The target is a glutathione S-transferase from the NPAAA clade.

Target sequence: MEFFLYDGERQERAIKESLETLRVIENQSGLSEKMFISGNTIGLADIALGWVAHILPVMEEIVGVKFITIDAFPNLHSWMKNFLEIPAVKDNLPPHELLVEYYREKRKVFLAMAFHHHHHH

Starting antibody Fv, numbered sequentially along each chain: VH: EVQLVQSGAEVKKPGESLKISCQAFGYEFFDYLTEWIRQMPGQGLEWIGLILVFYGLSNYNENFKGQATLSADKSSSTAYLQWSSLKASDTAMYFCARLEFFFFFEIHFHYWGQGTMVTVSS VL: DVVMTQTPLSLPVTPGEPASISCTSGQSVKDSFLFSYLHWYLQKPGQSPKLLIYKVSNRASGVPDRFSGSGSGTDFTLKISRVEAEDVGVYFCSQTSLFSPTFGQGTKLEIK

Structure prediction before any mutation:
Amino acid sequence: MEFFLYDGERQERAIKESLETLRVIENQSGLSEKMFISGNTIGLADIALGWVAHILPVMEEIVGVKFITIDAFPNLHSWMKNFLEIPAVKDNLPPHELLVEYYREKRKVFLAMAFHHHHHH
Amino acid sequence: EVQLVQSGAEVKKPGESLKISCQAFGYEFFDYLTEWIRQMPGQGLEWIGLILVFYGLSNYNENFKGQATLSADKSSSTAYLQWSSLKASDTAMYFCARLEFFFFFEIHFHYWGQGTMVTVSS
Amino acid sequence: DVVMTQTPLSLPVTPGEPASISCTSGQSVKDSFLFSYLHWYLQKPGQSPKLLIYKVSNRASGVPDRFSGSGSGTDFTLKISRVEAEDVGVYFCSQTSLFSPTFGQGTKLEIK
């Protein structure tokens, strides 16, 4: 979230940390051999990670960064595809444009609040 | 301010069903997981399950599968716990909690509802 | 399910004295997934539990620095450097992992 909520050097550090965490998931979750983190069906870990499947692309678009590519994160990319095909997910996924607008406004509010706290006048 | 407001105490008979509510204030309900935990009299905490409100996906403690059902109403920012056939041993304080989920899994329960006391007696 | 065992279950303390609570998990908290974390909660009398320490050693907002957490693997400790009257209540450790979140039995801290 820090890469989404901040700008400048703090944002750059958050991008590096996010990539490191995604790399750990990519390499250590066992997804090369499983459809889901929890195995053949979703479990708590998949639900906890589930927002990565659709919210992370929205945040990437708003901030102008790209974390998850098939070349860099083939296992996570495959997992995202599998997660989005779950009937409950597919049937309840909001339109992409609405998500972008929602998170863009949320980011504006957060940045305005953070500037107020740091402003010296 | 972040707040979870639960429905009032209930007195039930064995075999009756339960539906208790947890209304969210001061945060984007859609963006968070809502969890349910119970505390039997004089005992510790038991996790019941969670709902990812965004998708309507739920995951349950194995001990409560077939008894507990989680749901949510996005428009009213309200989560629900339903229990299909109550037993006297289901007498407990029932809590909802917001799972603190920042990007990359800072998973902990920072905000809890006030609790709903459910008494099941003949 | 990952079993969390707390000791002691009852902890009478004289105000101003230190206190220590142990939490042992049946499996390593970090073994099975990078998302597994150990937390501590305080439930004061008549209240809901409140987060005290998250991710082993990080104090939640508003928690005094007399509270500290430590540990790794299966063994974790909550310490209170000087107990105050407001610290009475039941302390729970909790793990969040691939499996269902689980809680220790609780440690009732009381003033003697």

All complexes described here are computer models, and the binding outcomes drawn from them are predictions rather than measurements.

## Step 1: VH 54 and VL 33

The predicted effect of VH Phe54→Asp with VL Phe33→His is negative. In the starting design, which serves as the baseline, VH Phe54 in CDR-H2 lies against target His54, Leu93, Pro94 and Leu99. VL Phe33 in CDR-L1 covers target Ile37 and Ala45. The variant cannot be placed reliably, so its contacts are unknown. Both swaps bring polar groups to largely hydrophobic surfaces, a plausible cost that this step cannot divide between them. Neither is kept.

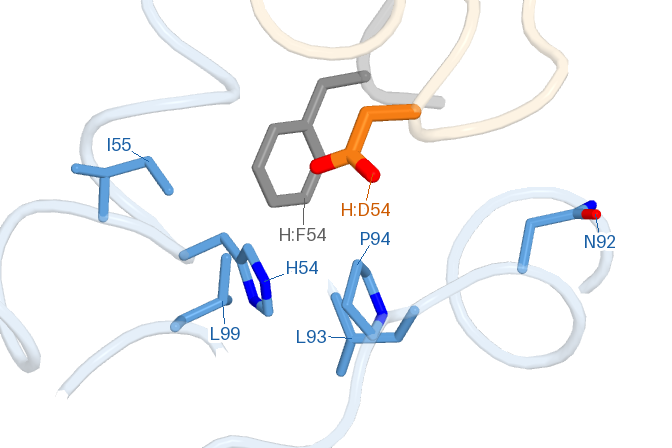
VH Phe54→Asp beside target His54, Leu93, Pro94 and Leu99, with the old side chain in gray, the new one in orange and target residues in blue. In every panel, a dashed line is a polar contact in that particular model; only those that persist from model to model count as bonds in the text.

## Step 2: VH 57

Judged against the baseline, the VH Leu57→Val variant has a looser predicted hold on the target. Leu57, in CDR-H2, reaches target Ile42 in a loop and Phe83 in a helix, whereas the valine variant has no dependable pose. Valine is also hydrophobic, but it is shorter and branches closer to the backbone, so it may fail to span this gap. Leucine stays.

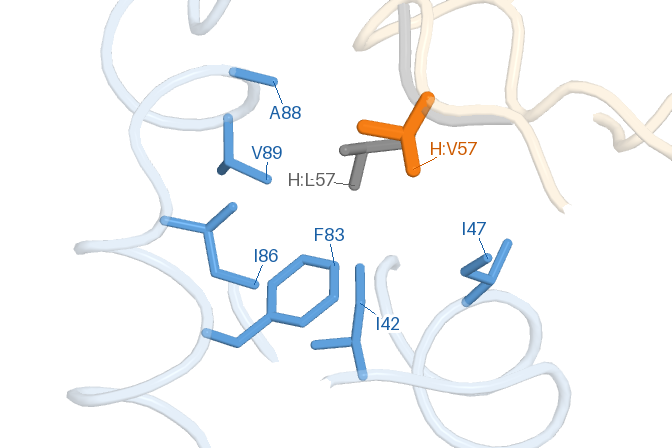
VH Leu57→Val near target Ile42, Ile47 and Phe83.

## Step 3: VH 31 and VL 101

The variant carrying VH Asp31→Leu and VL Pro101→Gly is predicted to associate less readily than the baseline. VH Asp31, in CDR-H1, rests against and hydrogen-bonds to target Tyr103, and forms a salt bridge with target Lys106. VL Pro101, in CDR-L3, only grazes target Leu44. The variant's placement is uncertain. Leucine cannot make the polar bonds, and glycine may loosen a loop that proline restrains, but neither explanation is tested alone. Both swaps are discarded.

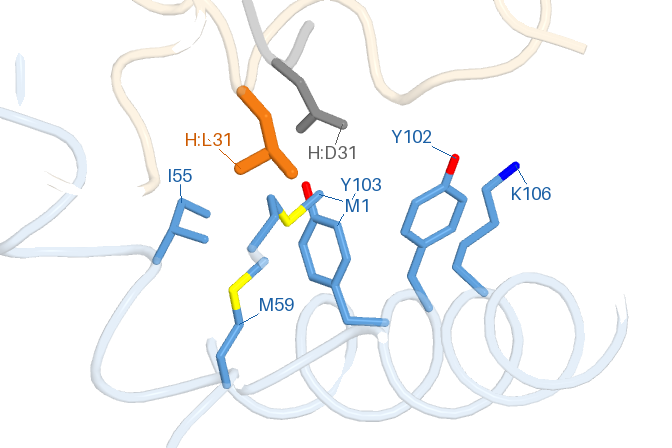
VH Asp31→Leu near target Tyr102, Tyr103 and Lys106.

## Step 4: VH 104

Given VH Phe104→Tyr, the model expects essentially unaltered binding. Phe104, in CDR-H3, sits against target Ser18, Thr21 and Leu22 along a helix. The tyrosine leaves that patch and only brushes target Met1. The contacts do not explain why this loss carries no evident penalty. The baseline retains phenylalanine.

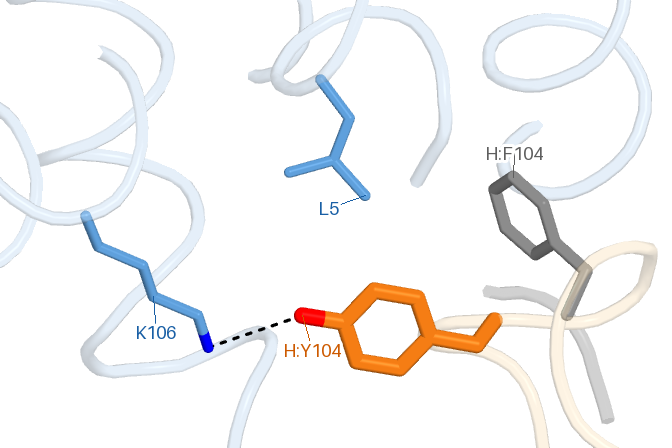
VH Phe104→Tyr with target Leu5 and Lys106, with the old binder superimposed on the new pose.

## Step 5: VH 28 and VH 54

The model indicates that VH Glu28→Pro with VH Phe54→Asp weakens the interface. Glu28, in CDR-H1, hydrogen-bonds to target Tyr102, which a proline side chain cannot do. Aspartate again replaces the ring lying against target Leu93, Pro94 and Leu99. No trustworthy pose emerges, and the pair is rejected. The swap shared with step 1 makes Asp54 a suspect, though it has so far appeared only alongside another change.

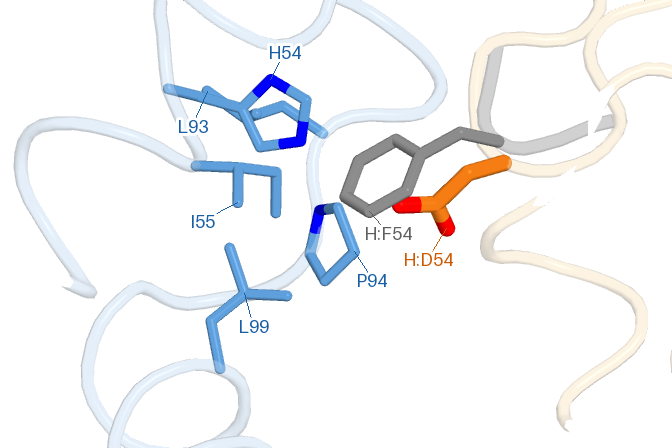
VH Phe54→Asp near target His54, Leu93, Pro94 and Leu99, with the variant superimposed on the earlier design's pose.

## Step 6: VH 55 and VH 101

The variant with VH Tyr55→Trp and VH Phe101→Asn is dropped, as it is predicted to bind worse. Tyr55, in CDR-H2, hydrogen-bonds to target His54 and fits against that residue, Phe83 and Val89. VH Phe101, in CDR-H3, contacts target Ala48 and Trp51. The model cannot settle on a position for the variant. Tryptophan may crowd the first site, while asparagine offers little nonpolar surface to the second, and either could account for the result.

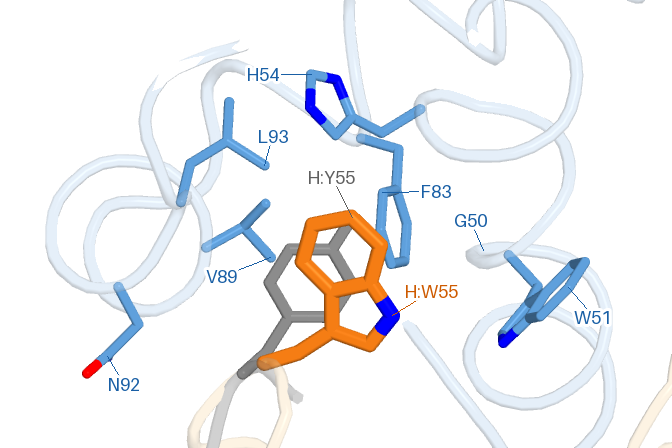
VH Tyr55→Trp among target His54, Phe83, Val89 and Asn92.

## Step 7: VH 55 and VH 57

Combining VH Tyr55→Met with VH Leu57→Trp has a negative effect on predicted binding. In the baseline, both residues meet target Phe83, with Tyr55 also reaching His54 and Val89, and Leu57 reaching Ile42. The variant yields no reliable complex. Both replacements are hydrophobic, which suggests that shape matters here too: methionine lacks a flat ring, and tryptophan is much bulkier than leucine. Their separate effects are unknown, and neither is retained.

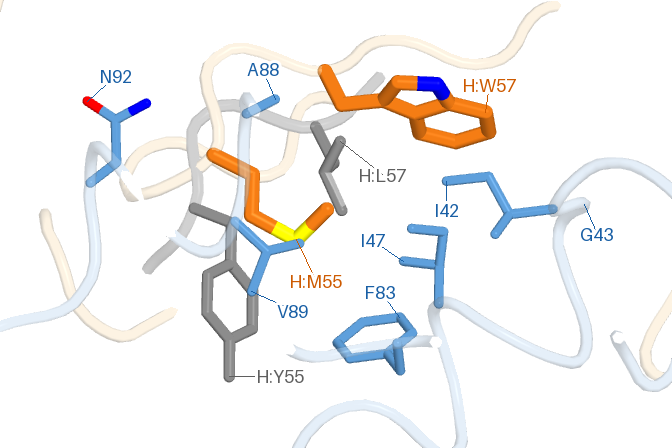
VH Tyr55→Met and VH Leu57→Trp near target Ile42, Ile47, Phe83 and Val89.

## Step 8: VH 54

With VH Phe54→Asp alone, the modelled hold on the target is looser than the baseline's. The ring that meets target His54, Leu93, Pro94 and Leu99 is gone, and the pose is again unresolved. A small, charged side chain probably covers this patch poorly and is costly to strip of water. This swap could by itself explain steps 1 and 5, so those steps say little about their other swaps. Phenylalanine remains.

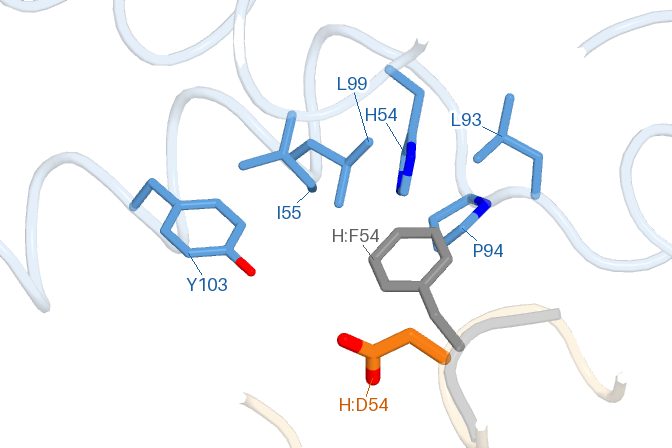
VH Phe54→Asp beside target His54, Ile55, Leu93, Pro94 and Leu99.

## Step 9: VH 102

The VH Phe102→Ile variant is expected to associate about as readily as the baseline. Neither side chain makes a persistent target contact from this CDR-H3 position, which fits the neutral result. Elsewhere, framework VH Trp47 picks up target Leu44 and VL Phe33 picks up target Gln28, without a net predicted benefit. The swap is not carried forward.

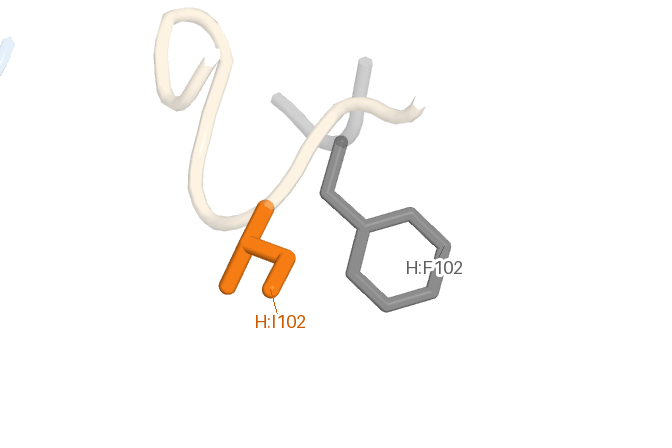
VH Phe102→Ile, with the old binder superimposed on the new pose and no target residue near enough to show.

## Step 10: VH 31 and VH 103

Given VH Asp31→Pro and VH Phe103→Gln, the model expects improved binding. Position 31 gives up its bonds to target Tyr103 and Lys106, and the proline lies against target Ile55 instead. In CDR-H3, VH Phe103 contacts target Trp51, whereas the glutamine only skims Met1.

The surrounding interface also shifts. VH Tyr27 and Phe29 now meet target Lys106, and VH Trp47 meets target Leu44. VH Glu28 loses its hydrogen bond to target Tyr102, and VH Phe54 loses target His54 and Pro94. Proline may favor a different CDR-H1 shape, but neither swap can be credited individually. The Asp31 salt bridge is evidently dispensable in this combination, which becomes the baseline.

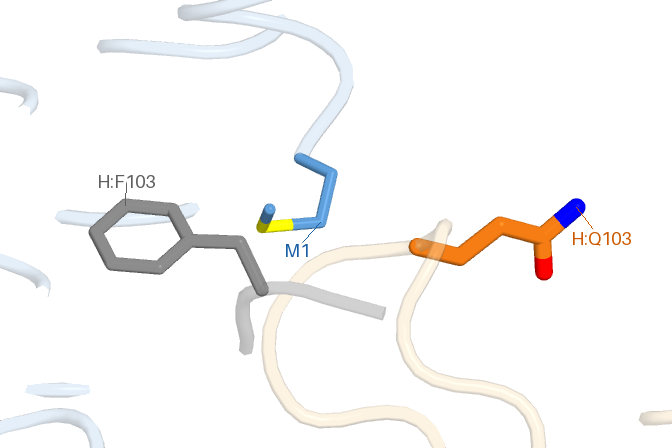
VH Phe103→Gln near target Met1, with the old binder superimposed on the new pose.

## Step 11: VH 55

The model indicates that VH Tyr55→Phe strengthens the interface. In the current baseline, tyrosine hydrogen-bonds to target His54 and lies against His54, Val89 and Asn92. Phenylalanine gives up the hydrogen bond, keeps those neighbors and adds target Ala88 and Leu93, while VL Leu34 loses target Ile25. Removing the hydroxyl may let the ring settle better into a mostly nonpolar site. A preference for this size and shape also fits steps 6 and 7, although those involved other swaps. Phe55 joins the baseline.

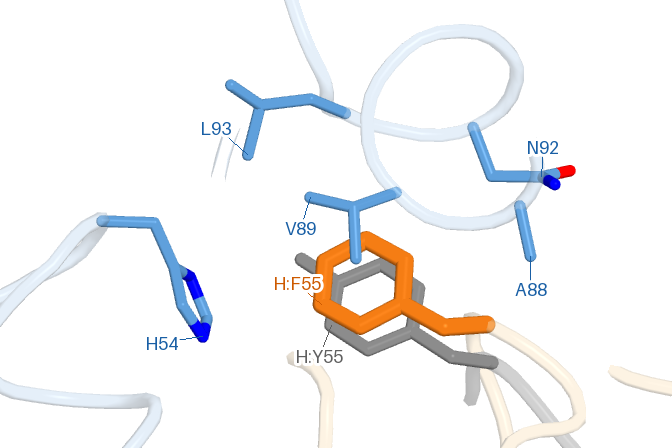
VH Tyr55→Phe among target His54, Ala88, Val89, Asn92 and Leu93.

## Step 12: VH 50

The VH Leu50→Trp variant is dropped, with predicted binding far worse than the baseline's. Leu50, in CDR-H2, fits against target Leu44 and Ile47, both helical residues. With tryptophan, the model finds no credible arrangement. The likely cause is that the large, rigid ring system does not fit the space that leucine fills.

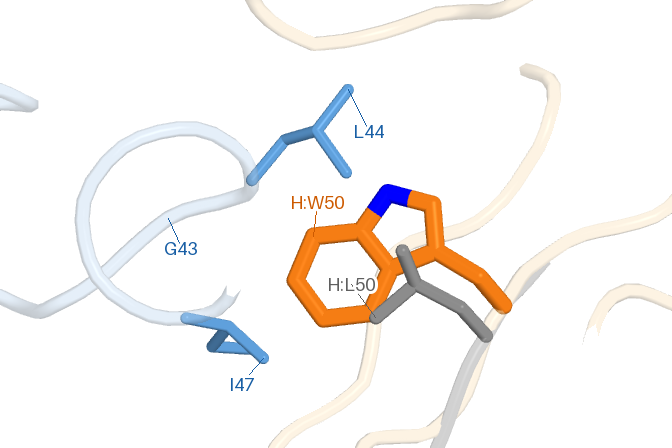
VH Leu50→Trp near target Gly43, Leu44 and Ile47, with the variant superimposed on the earlier design's pose.

## Step 13: VH 107

The effect of VH Ile107→Ala on predicted binding is roughly neutral. The CDR-H3 isoleucine touches target Ala48, while alanine makes no lasting contact. Meanwhile, VH Phe29 gains a backbone hydrogen bond to target Tyr103 and a contact with target Arg107, and VH Phe30 loses target Tyr103. These changes may offset one another, or the Ala48 contact may contribute little. The baseline keeps isoleucine.

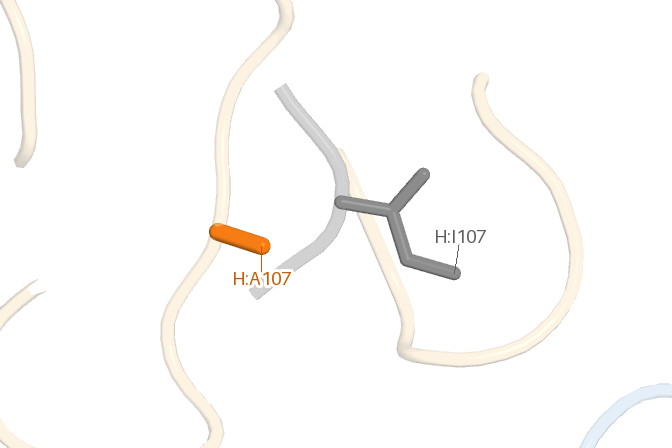
VH Ile107→Ala, with the old binder superimposed on the new pose and no target residue within drawing range.

## Step 14: VH 59 and VL 98

Judged against the baseline, the variant with VH Asn59→Ala and VL Leu98→Met has a firmer predicted hold. In CDR-H2, alanine preserves asparagine's contact with target Leu44 without placing a polar amide beside it. In CDR-L3, Leu98 only brushes target Leu44 and Ala45, whereas the longer, flexible methionine reaches target Ile37. VL Leu34 also regains target Ile25. Both swaps plausibly improve the hydrophobic fit, but their contributions are not separated. Both are kept.

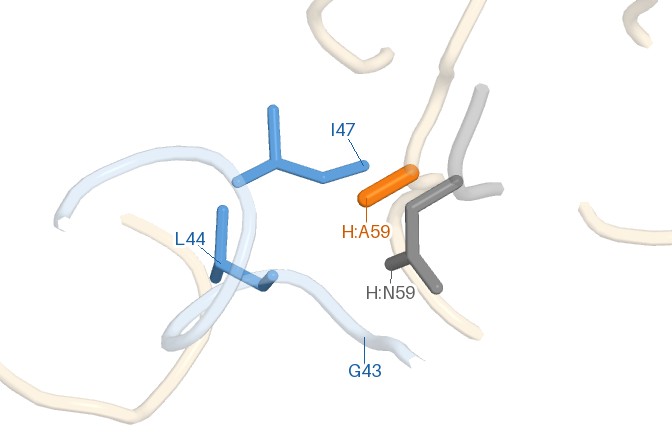
VH Asn59→Ala near target Gly43, Leu44 and Ile47.

## The resulting design

The best design carries VH Asp31→Pro, Tyr55→Phe, Asn59→Ala and Phe103→Gln, together with VL Leu98→Met. It is predicted to bind far better than the starting design, and its interface is modelled with confidence.

Final sequence: VH: EVQLVQSGAEVKKPGESLKISCQAFGYEFFPYLTEWIRQMPGQGLEWIGLILVFFGLSAYNENFKGQATLSADKSSSTAYLQWSSLKASDTAMYFCARLEFFQFFEIHFHYWGQGTMVTVSS VL: DVVMTQTPLSLPVTPGEPASISCTSGQSVKDSFLFSYLHWYLQKPGQSPKLLIYKVSNRASGVPDRFSGSGSGTDFTLKISRVEAEDVGVYFCSQTSMFSPTFGQGTKLEIK

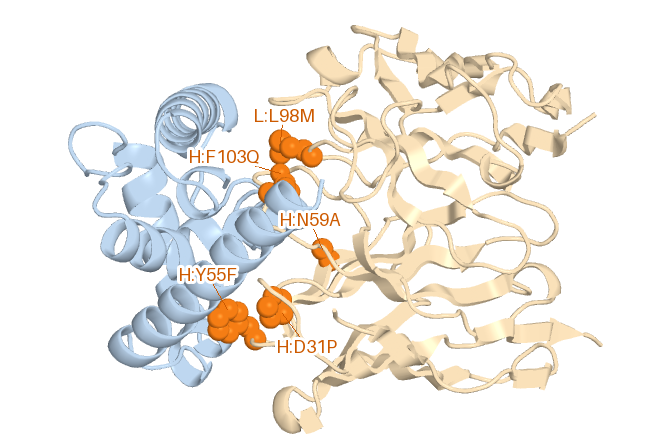
The whole final complex, with the target in pale blue, the binder in pale orange and side chains that differ from the start as orange spheres.

## What the predictions favor

The predictions favor a broad hydrophobic surface with closely matched side-chain sizes. Target Ile42, Leu44 and Ile47 are covered by VH Trp47, Leu50, Leu52, Leu57 and Ala59. Leucine is preferred to tryptophan at VH 50 and to valine at VH 57. At VH 55, phenylalanine suits the site around target His54, Ala88, Val89 and Leu93 better than tyrosine, despite the lost hydrogen bond.

In the final model, VH Phe104 and Phe105 spread across target Thr21, Leu22, Ile25, Leu49 and Trp51, and VL Met98 meets target Ile37. The CDR-H1 aromatics cover target Trp51, Tyr103, Lys106 and Phe110, and VH Tyr32, Glu28 and Lys74 supply hydrogen bonds. Most of these contacts are not tested individually, and VH 102, 104 and 107 each tolerate the swap tried.

VH Pro31 with Gln103, and VH Ala59 with VL Met98, are supported only as pairs. The clearest things to avoid are added bulk at VH 50, a shorter side chain at VH 57 and, at least in the starting design, aspartate at VH 54.